Replacing residues in a minibinder against a Pseudomonadaceae antibiotic biosynthesis monooxygenase

Target monooxygenase: MYAFTLQAHTLPEKSQAFEDLFRTYLTPSRAEEGCIQYHMLRDASDPTLFTFFEVWQSREHLAIHSSLPHMREFHERRMEYLRRDFDIQEVEVMQPR

Starting minibinder, 63 residues: MTEAEIVAEIRRILESKLEPHIRVDKLAAIIRELGGEDGEFFLRVMKKHFPPLGRFVEQQLAQ

Predicted structure:
Amino acid sequence: MYAFTLQAHTLPEKSQAFEDLFRTYLTPSRAEEGCIQYHMLRDASDPTLFTFFEVWQSREHLAIHSSLPHMREFHERRMEYLRRDFDIQEVEVMQPR
Amino acid sequence: MTEAEIVAEIRRILESKLEPHIRVDKLAAIIRELGGEDGEFFLRVMKKHFPPLGRFVEQQLAQ
């Protein structure tokens, strides 16, 4: 199991376009083999700050996801939306006692 | 490369700091550079130990 958070810091003028684009990706991403969790979050006060929380069955499944044509296209052009590159933190999903 | 060495190399690339789609590109490039029987063996080992990845990379190589 591979889990991470990703912080996206959009340009103010690109915030809505970024949101609209990634909202189209939510359903298909959640339907992919090995997608366990896929959450797109926006800061309650700052519309330019998004957090993704993703859990994949394996690093292989994430690598396949990132290699899909629409994801490759986005990654090649992502700085058109962002004021700085992604901040990514690998995390452990904690279990109840 | 032995089977064990191939598995270790694939894990190293998957755990690297490369962007995830670049990890796939690097694996495909290794197979292409080896070519012939060596490239085919690398791909067979990948499909055996990392089935979804091996199937995906095989499709990418066919394009």
């Amino acid at each position: 199991m591979y889990a991470f958070t990703l912080q996206a810091h959009t340009l103010p003028e690109k915030s809505q376009a970024f949101e609209d684009l990634f909202r189209t990706y939510l359903t298909p991403s959640r339907a992919e083999e090995g997608c366990i969790q896929y959450h797109m979050l926006r800061d309650a006060s700052d519309p330019t700050l998004f957090t993704f929380f993703e859990v994949w069955q394996s690093r292989e499944h994430l690598a396949i996801h990132s290699s899909l044509p629409h994801m490759r296209e986005f990654h090649e052009r992502r700085m058109e939306y962002l004021r700085r590159d992604f901040d990514i933190q690998e995390v452990e999903v904690m279990q109840p006692r | 490369m032995t089977e064990a060495e191939i598995v270790a190399e694939i894990r190293r690339i998957l755990e690297s700091k490369l962007e995830p789609h670049i990890r796939v590109d690097k694996l495909a490039a290794i197979i292409r550079e080896l070519g012939g029987e060596d490239g085919e063996f690398f791909l067979r080992v990948m499909k055996k130990h990392f089935p979804p990845l091996g199937r995906f990379v095989e499709q990418q190589l066919a394009q």

The site is a mostly helical stretch of the target from R59 to R78, plus the loop residue E33. Nonpolar L62, A63 and I64 and small polar S66 and S67 are flanked by charged residues, including R59, E60, R72 and R78. The binder meets them mainly with helices 2 and 4.

All structures and binding outcomes here are predictions from a modeled interface, not measurements. Each trial alters the working design, the best so far, and is compared with it.

Trial 1. Q: In binder helix 2, H21 rests against target S66, S67 and H75, and V24 against target A63 and S67. What do H21N and V24W do? A: They are predicted to be very damaging, and the variant cannot be reliably placed on the target. Tryptophan may be too large for the space valine fills, while asparagine gives up the histidine ring's surface.

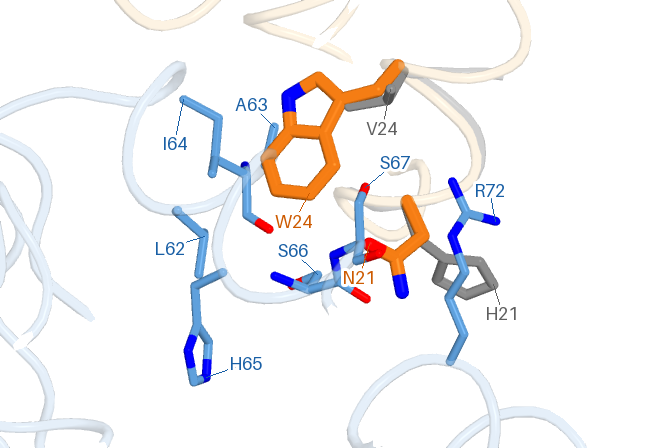
H21N and V24W are overlaid on the earlier pose near target A63, S66 and S67, with old side chains gray, new ones orange and target residues blue. Each close-up shows one of several predicted models, with close polar atoms joined by dashes; only those that persist from model to model count as bonds in the text.

Trial 2. Q: Binder E15, in helix 1, contacts target R59, and binder P20, in helix 2, contacts target L62 and A63. How do E15Q and P20Y fare? A: Predicted affinity is far lower, with no dependable binding arrangement. Tyrosine may crowd the target helix, and glutamine removes a negative charge beside an arginine.

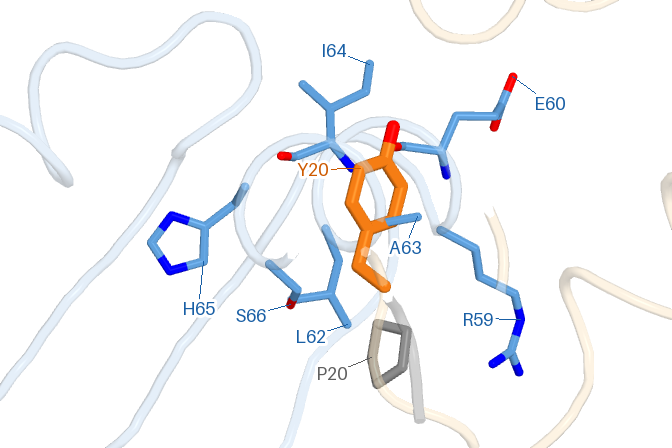
P20Y is overlaid on the earlier pose near target L62, A63 and S66.

Trial 3. Q: In binder helix 4, P52 grazes target E33, H61 and I64, while L53 lies against target E60. What follows from P52Q and L53N? A: The pair is predicted to weaken binding greatly, leaving the binder's position uncertain. Losing proline's rigidity or leucine's nonpolar surface could be responsible.

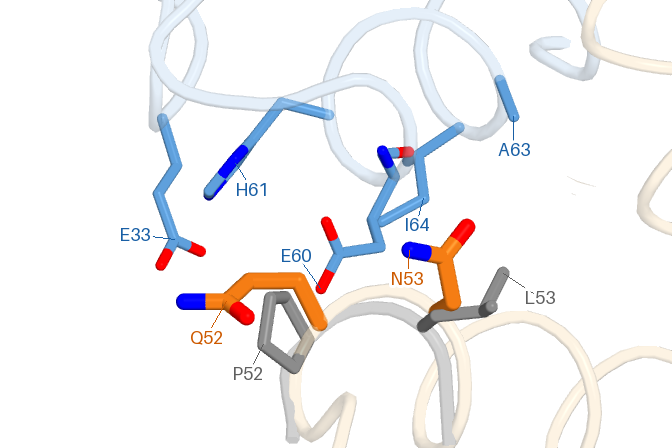
P52Q and L53N appear on the earlier pose with target E33, E60, H61 and I64.

Trial 4. Q: Binder D25, in helix 2, forms a salt bridge with target R72, and binder F56, in helix 4, covers target I64 and S67. What about D25Q and F56S? A: This is computed to be highly unfavorable, and no trustworthy complex emerges. Glutamine cannot pair charges with arginine, and serine offers little to isoleucine, so either loss may matter.

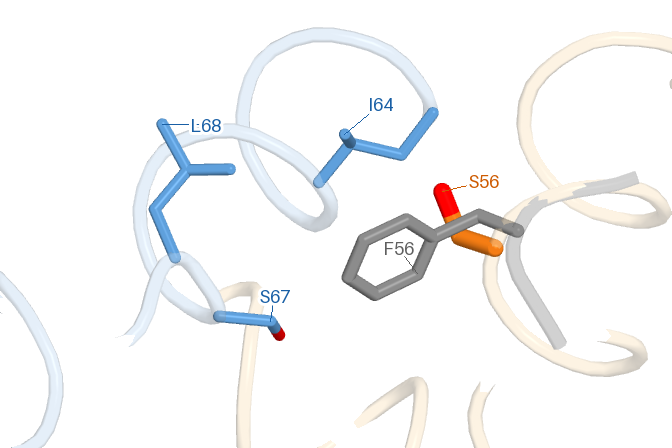
F56S is shown on the earlier pose beside target I64, S67 and L68.

Trial 5. Q: Binder F50, in a loop, leans on target E60, and binder P52 skims target E33, H61 and I64. How do F50N and P52L affect binding? A: They are predicted to be very harmful. There is no reliable geometry to explain why, though proline may help shape the beginning of helix 4.

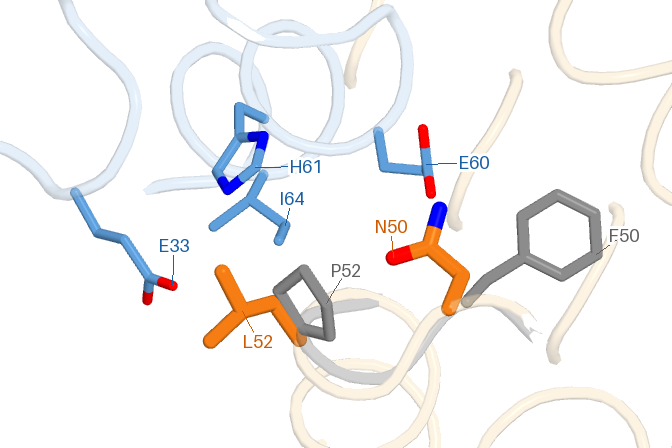
F50N and P52L are laid onto the earlier pose near target E33, E60 and H61.

Trial 6. Q: Binder H21 meets target S66, S67 and H75, while binder D25 pairs with target R72. What happens when H21N and D25Q come together? A: Predicted affinity is much lower, and the binder finds no convincing placement. Neutral amides probably substitute poorly for the ring, the charge or both.

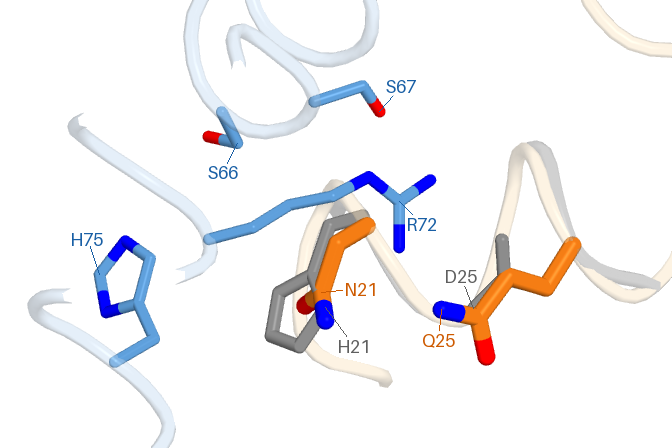
H21N and D25Q appear on the earlier pose with target S66, S67, R72 and H75.

Trial 7. Q: With binder D25 bridging to target R72 and binder L53 touching target E60, what do D25T and L53F bring? A: They are predicted to be severely damaging, and the modeled complex is unreliable. Threonine lacks the bridge's charge, and a rigid phenyl ring may not fit where leucine does. The starting sequence remains the working design.

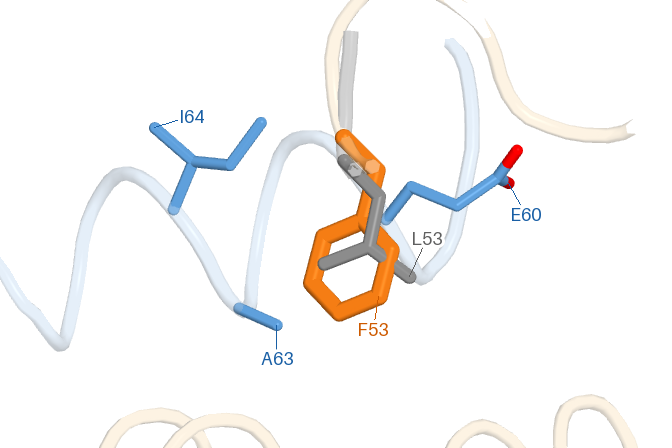
L53F is overlaid on the earlier pose near target E60, A63 and I64.

Trial 8. Q: Binder E19, in a loop, forms a salt bridge with target R78, and binder R23, in helix 2, sits close to target R59. How do E19D and R23W fare? A: They are predicted to strengthen binding, and both enter the working design. D19 keeps the bridge, W23 lies against target R59 and A63, and binder L14 gains a backbone hydrogen bond to R59. The binder gives up L14's contact with target E60, P20's with target A63, and R55's salt bridge to target E33. Relieving repulsion between the two arginines is a plausible benefit, although neither replacement is tested alone.

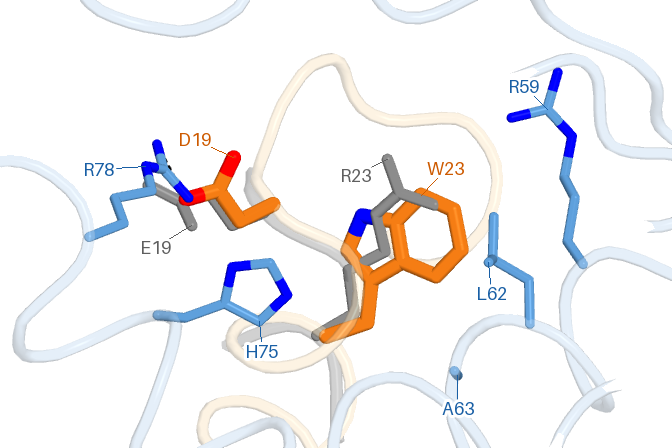
E19D and R23W are shown with target R59, A63 and R78.

Trial 9. Q: In binder helix 2, H21 now touches target S66 and H75, while A28 has no consistent target partner. What do H21Y and A28L do? A: The pair is predicted to be advantageous, and both are carried forward. Y21 spans target S66, S67, R72, H75 and E76 and makes a backbone hydrogen bond to S66. Binder P20 and P52 gain contact with target S66 and H61, respectively. The larger ring probably covers this patch better. L28 still has no steady contact, but could contribute through the binder's fold.

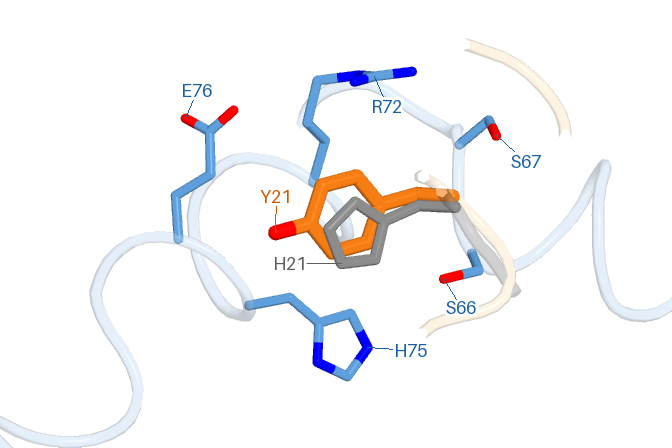
H21Y is shown among target S66, S67, R72, H75 and E76.

Trial 10. Q: Binder W23 rests on target R59 and A63, and binder F50 on target E60. What results from W23Q and F50N? A: They are predicted to be tolerated, with about the same affinity, and the working design stays unchanged. Q23 only brushes target A63, while N50 hydrogen-bonds to E60. Binder L14 and Y21 lose their backbone hydrogen bonds, but binder L14, P20 and P52 pick up contacts with target E60, A63 and E33, respectively. Gains may offset losses, and glutamine, like tryptophan, avoids repelling R59.

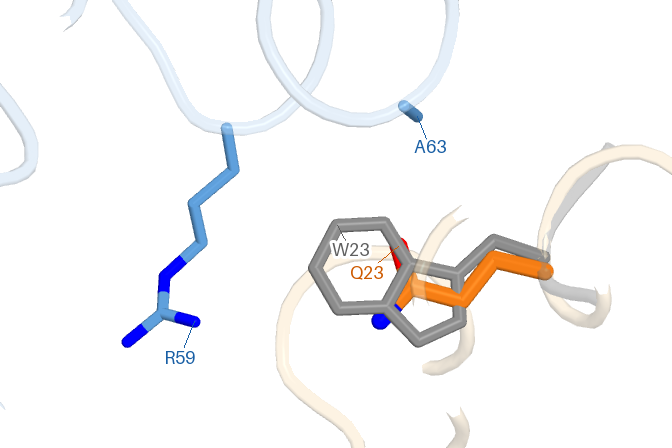
W23Q is shown beside target R59 and A63.

Trial 11. Q: Binder F50 contacts target E60, and binder F56 contacts target I64 and S67. How does the design respond to F50A and F56V? A: Predicted affinity is far lower. A50 still reaches E60, but V56 retains only I64, the binder shifts, and its Y21 loses the target S66 hydrogen bond and S67 contact. Since F50 can be replaced in trial 10, losing the ring at 56 is the likelier cause.

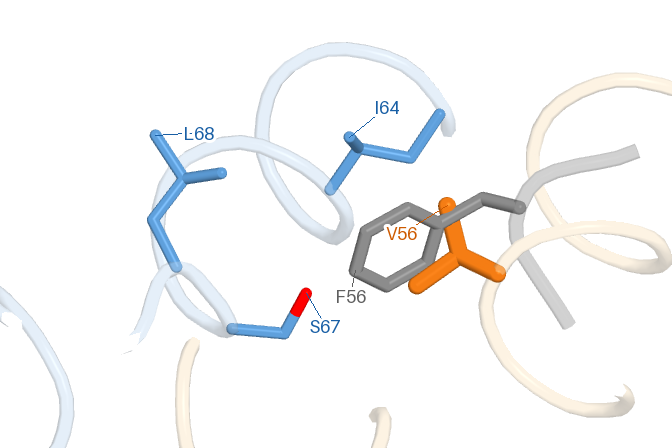
F56V is shown with target I64, S67 and L68.

Trial 12. Q: Binder D25 pairs with target R72, and binder L53 sits against target E60. What comes of D25Q and L53V? A: The combination is computed to be strongly unfavorable. Q25 hardly reaches R72, and binder Y21 loses its hydrogen bond to target S66 and contact with S67. V53 keeps E60 and adds a backbone hydrogen bond to it, while binder Q60 hydrogen-bonds to R72. These additions apparently cannot make up for the losses, the salt bridge among them.

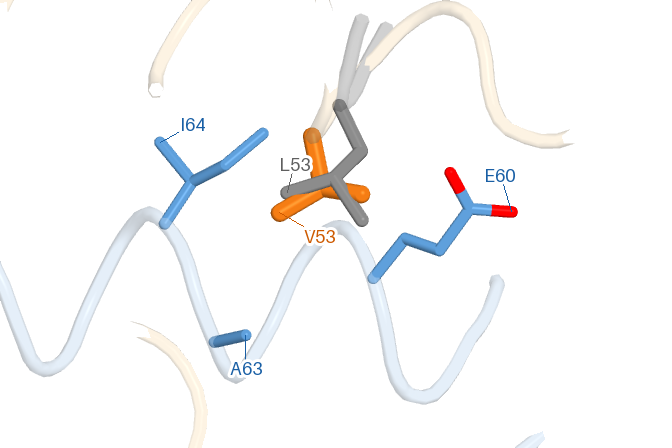
L53V is shown near target E60, A63 and I64.

Trial 13. Q: Binder E15 now just grazes target R59, and binder L53 touches target E60. What is the effect of E15D and L53M? A: They are predicted to weaken binding. D15 forms a salt bridge with R59, binder R11 forms another with E60, and M53 keeps leucine's contact. Yet binder Y21 loses its target S66 hydrogen bond and its contacts with S67 and E76, which may cost more than the new charge pairs return.

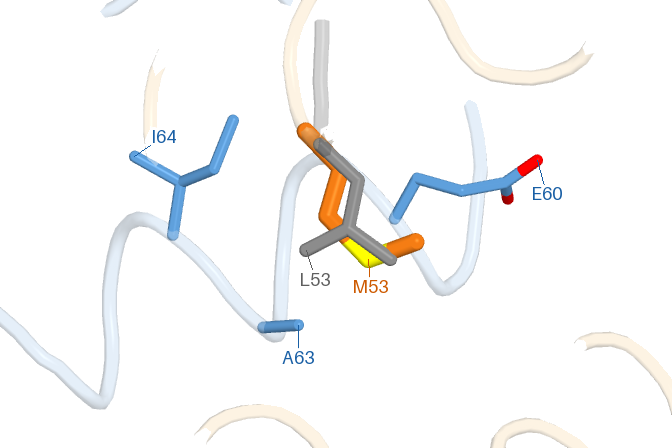
L53M is shown beside target E60, A63 and I64.

Trial 14. Q: Binder D25 bridges to target R72, while binder R55, in helix 4, lightly touches target E33. How do D25L and R55Y fare? A: They are predicted to be very harmful. Neither new side chain holds a steady target contact, and binder P20 and Y21 both leave target S66. Binder Q60 again hydrogen-bonds to R72, seemingly a poor substitute for aspartate's charge.

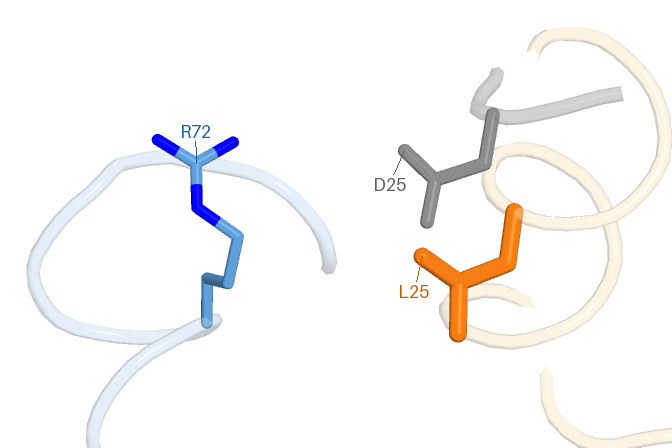
D25L is shown with target R72.

Trial 15. Q: Binder P52 lies against target H61, and binder F56 against target I64 and S67. What do P52H and F56E do? A: A much lower affinity is predicted. H52 makes only glancing contacts, E56 keeps I64 but not S67, and binder Y21 loses its hydrogen bond to target S66. A carboxylate probably suits nonpolar I64 poorly, and removing proline may add to the cost.

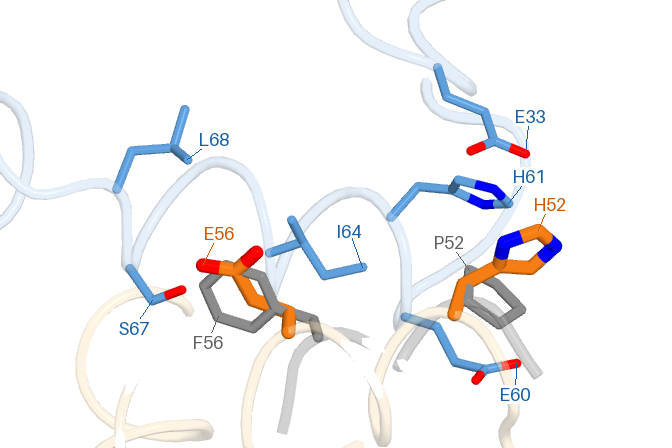
P52H and F56E are shown with target E33, H61, I64 and S67.

Trial 16. Q: Binder P20 touches target L62 and S66, and binder V24 touches target A63 and S67. What follows from P20V and V24K? A: The pair is predicted to be highly damaging. V20 meets A63 instead, and K24 places a positive charge near target R72. The binder also loses D19's salt bridge and the backbone hydrogen bonds of L14 and Y21, suggesting that repulsion or altered shape unsettles helix 2.

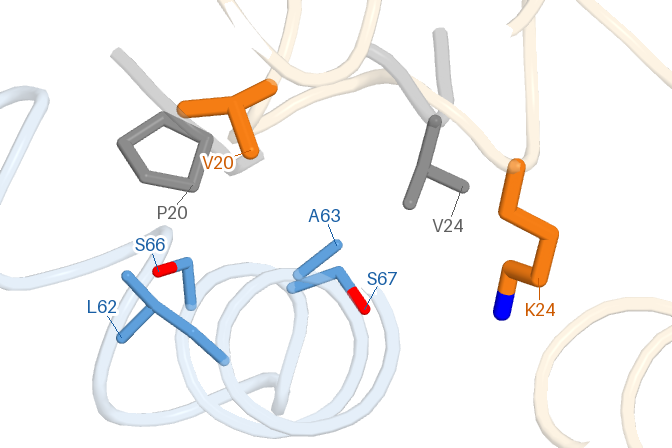
P20V and V24K are shown with target L62, A63, S66 and S67.

The best design comes from trial 9 and carries E19D, H21Y, R23W and A28L. Its predicted affinity is far higher than the start's, and its interface is modeled with confidence.

Final sequence: MTEAEIVAEIRRILESKLDPYIWVDKLLAIIRELGGEDGEFFLRVMKKHFPPLGRFVEQQLAQ

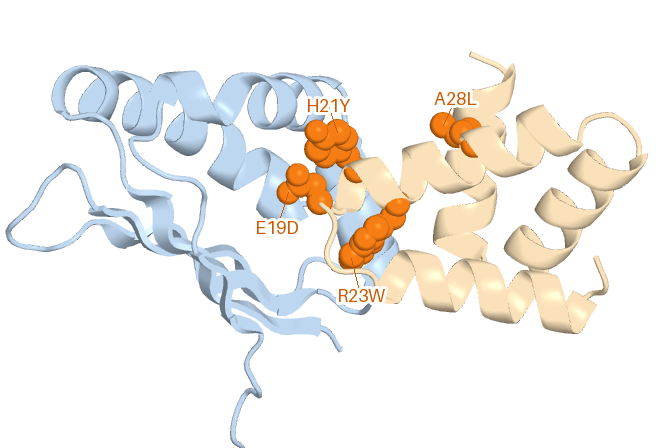
The final complex shows the target in pale blue and the binder in pale orange, with side chains that differ from the start as orange spheres.

The predictions favor a binder that covers the target's helical surface and offers acids to two of its arginines: binder D19 for target R78, and binder D25 for target R72. In helix 2, they favor tyrosine at 21 across target S66, S67, R72, H75 and E76, with compact P20 and V24 alongside. An uncharged residue at binder position 23, here tryptophan, suits target R59. In helix 4, they favor P52 against target H61, L53 against target E60 and aromatic F56 over target I64 and S67. Binder position 50 seems more permissive, accepting asparagine in one pairing.

The predictions argue against positive charges near target R59 or R72, neutralizing binder D25, shrinking or charging binder F56, and gaining peripheral salt bridges at the expense of binder Y21's contacts. Because every replacement comes in a pair, each single-position preference remains an inference.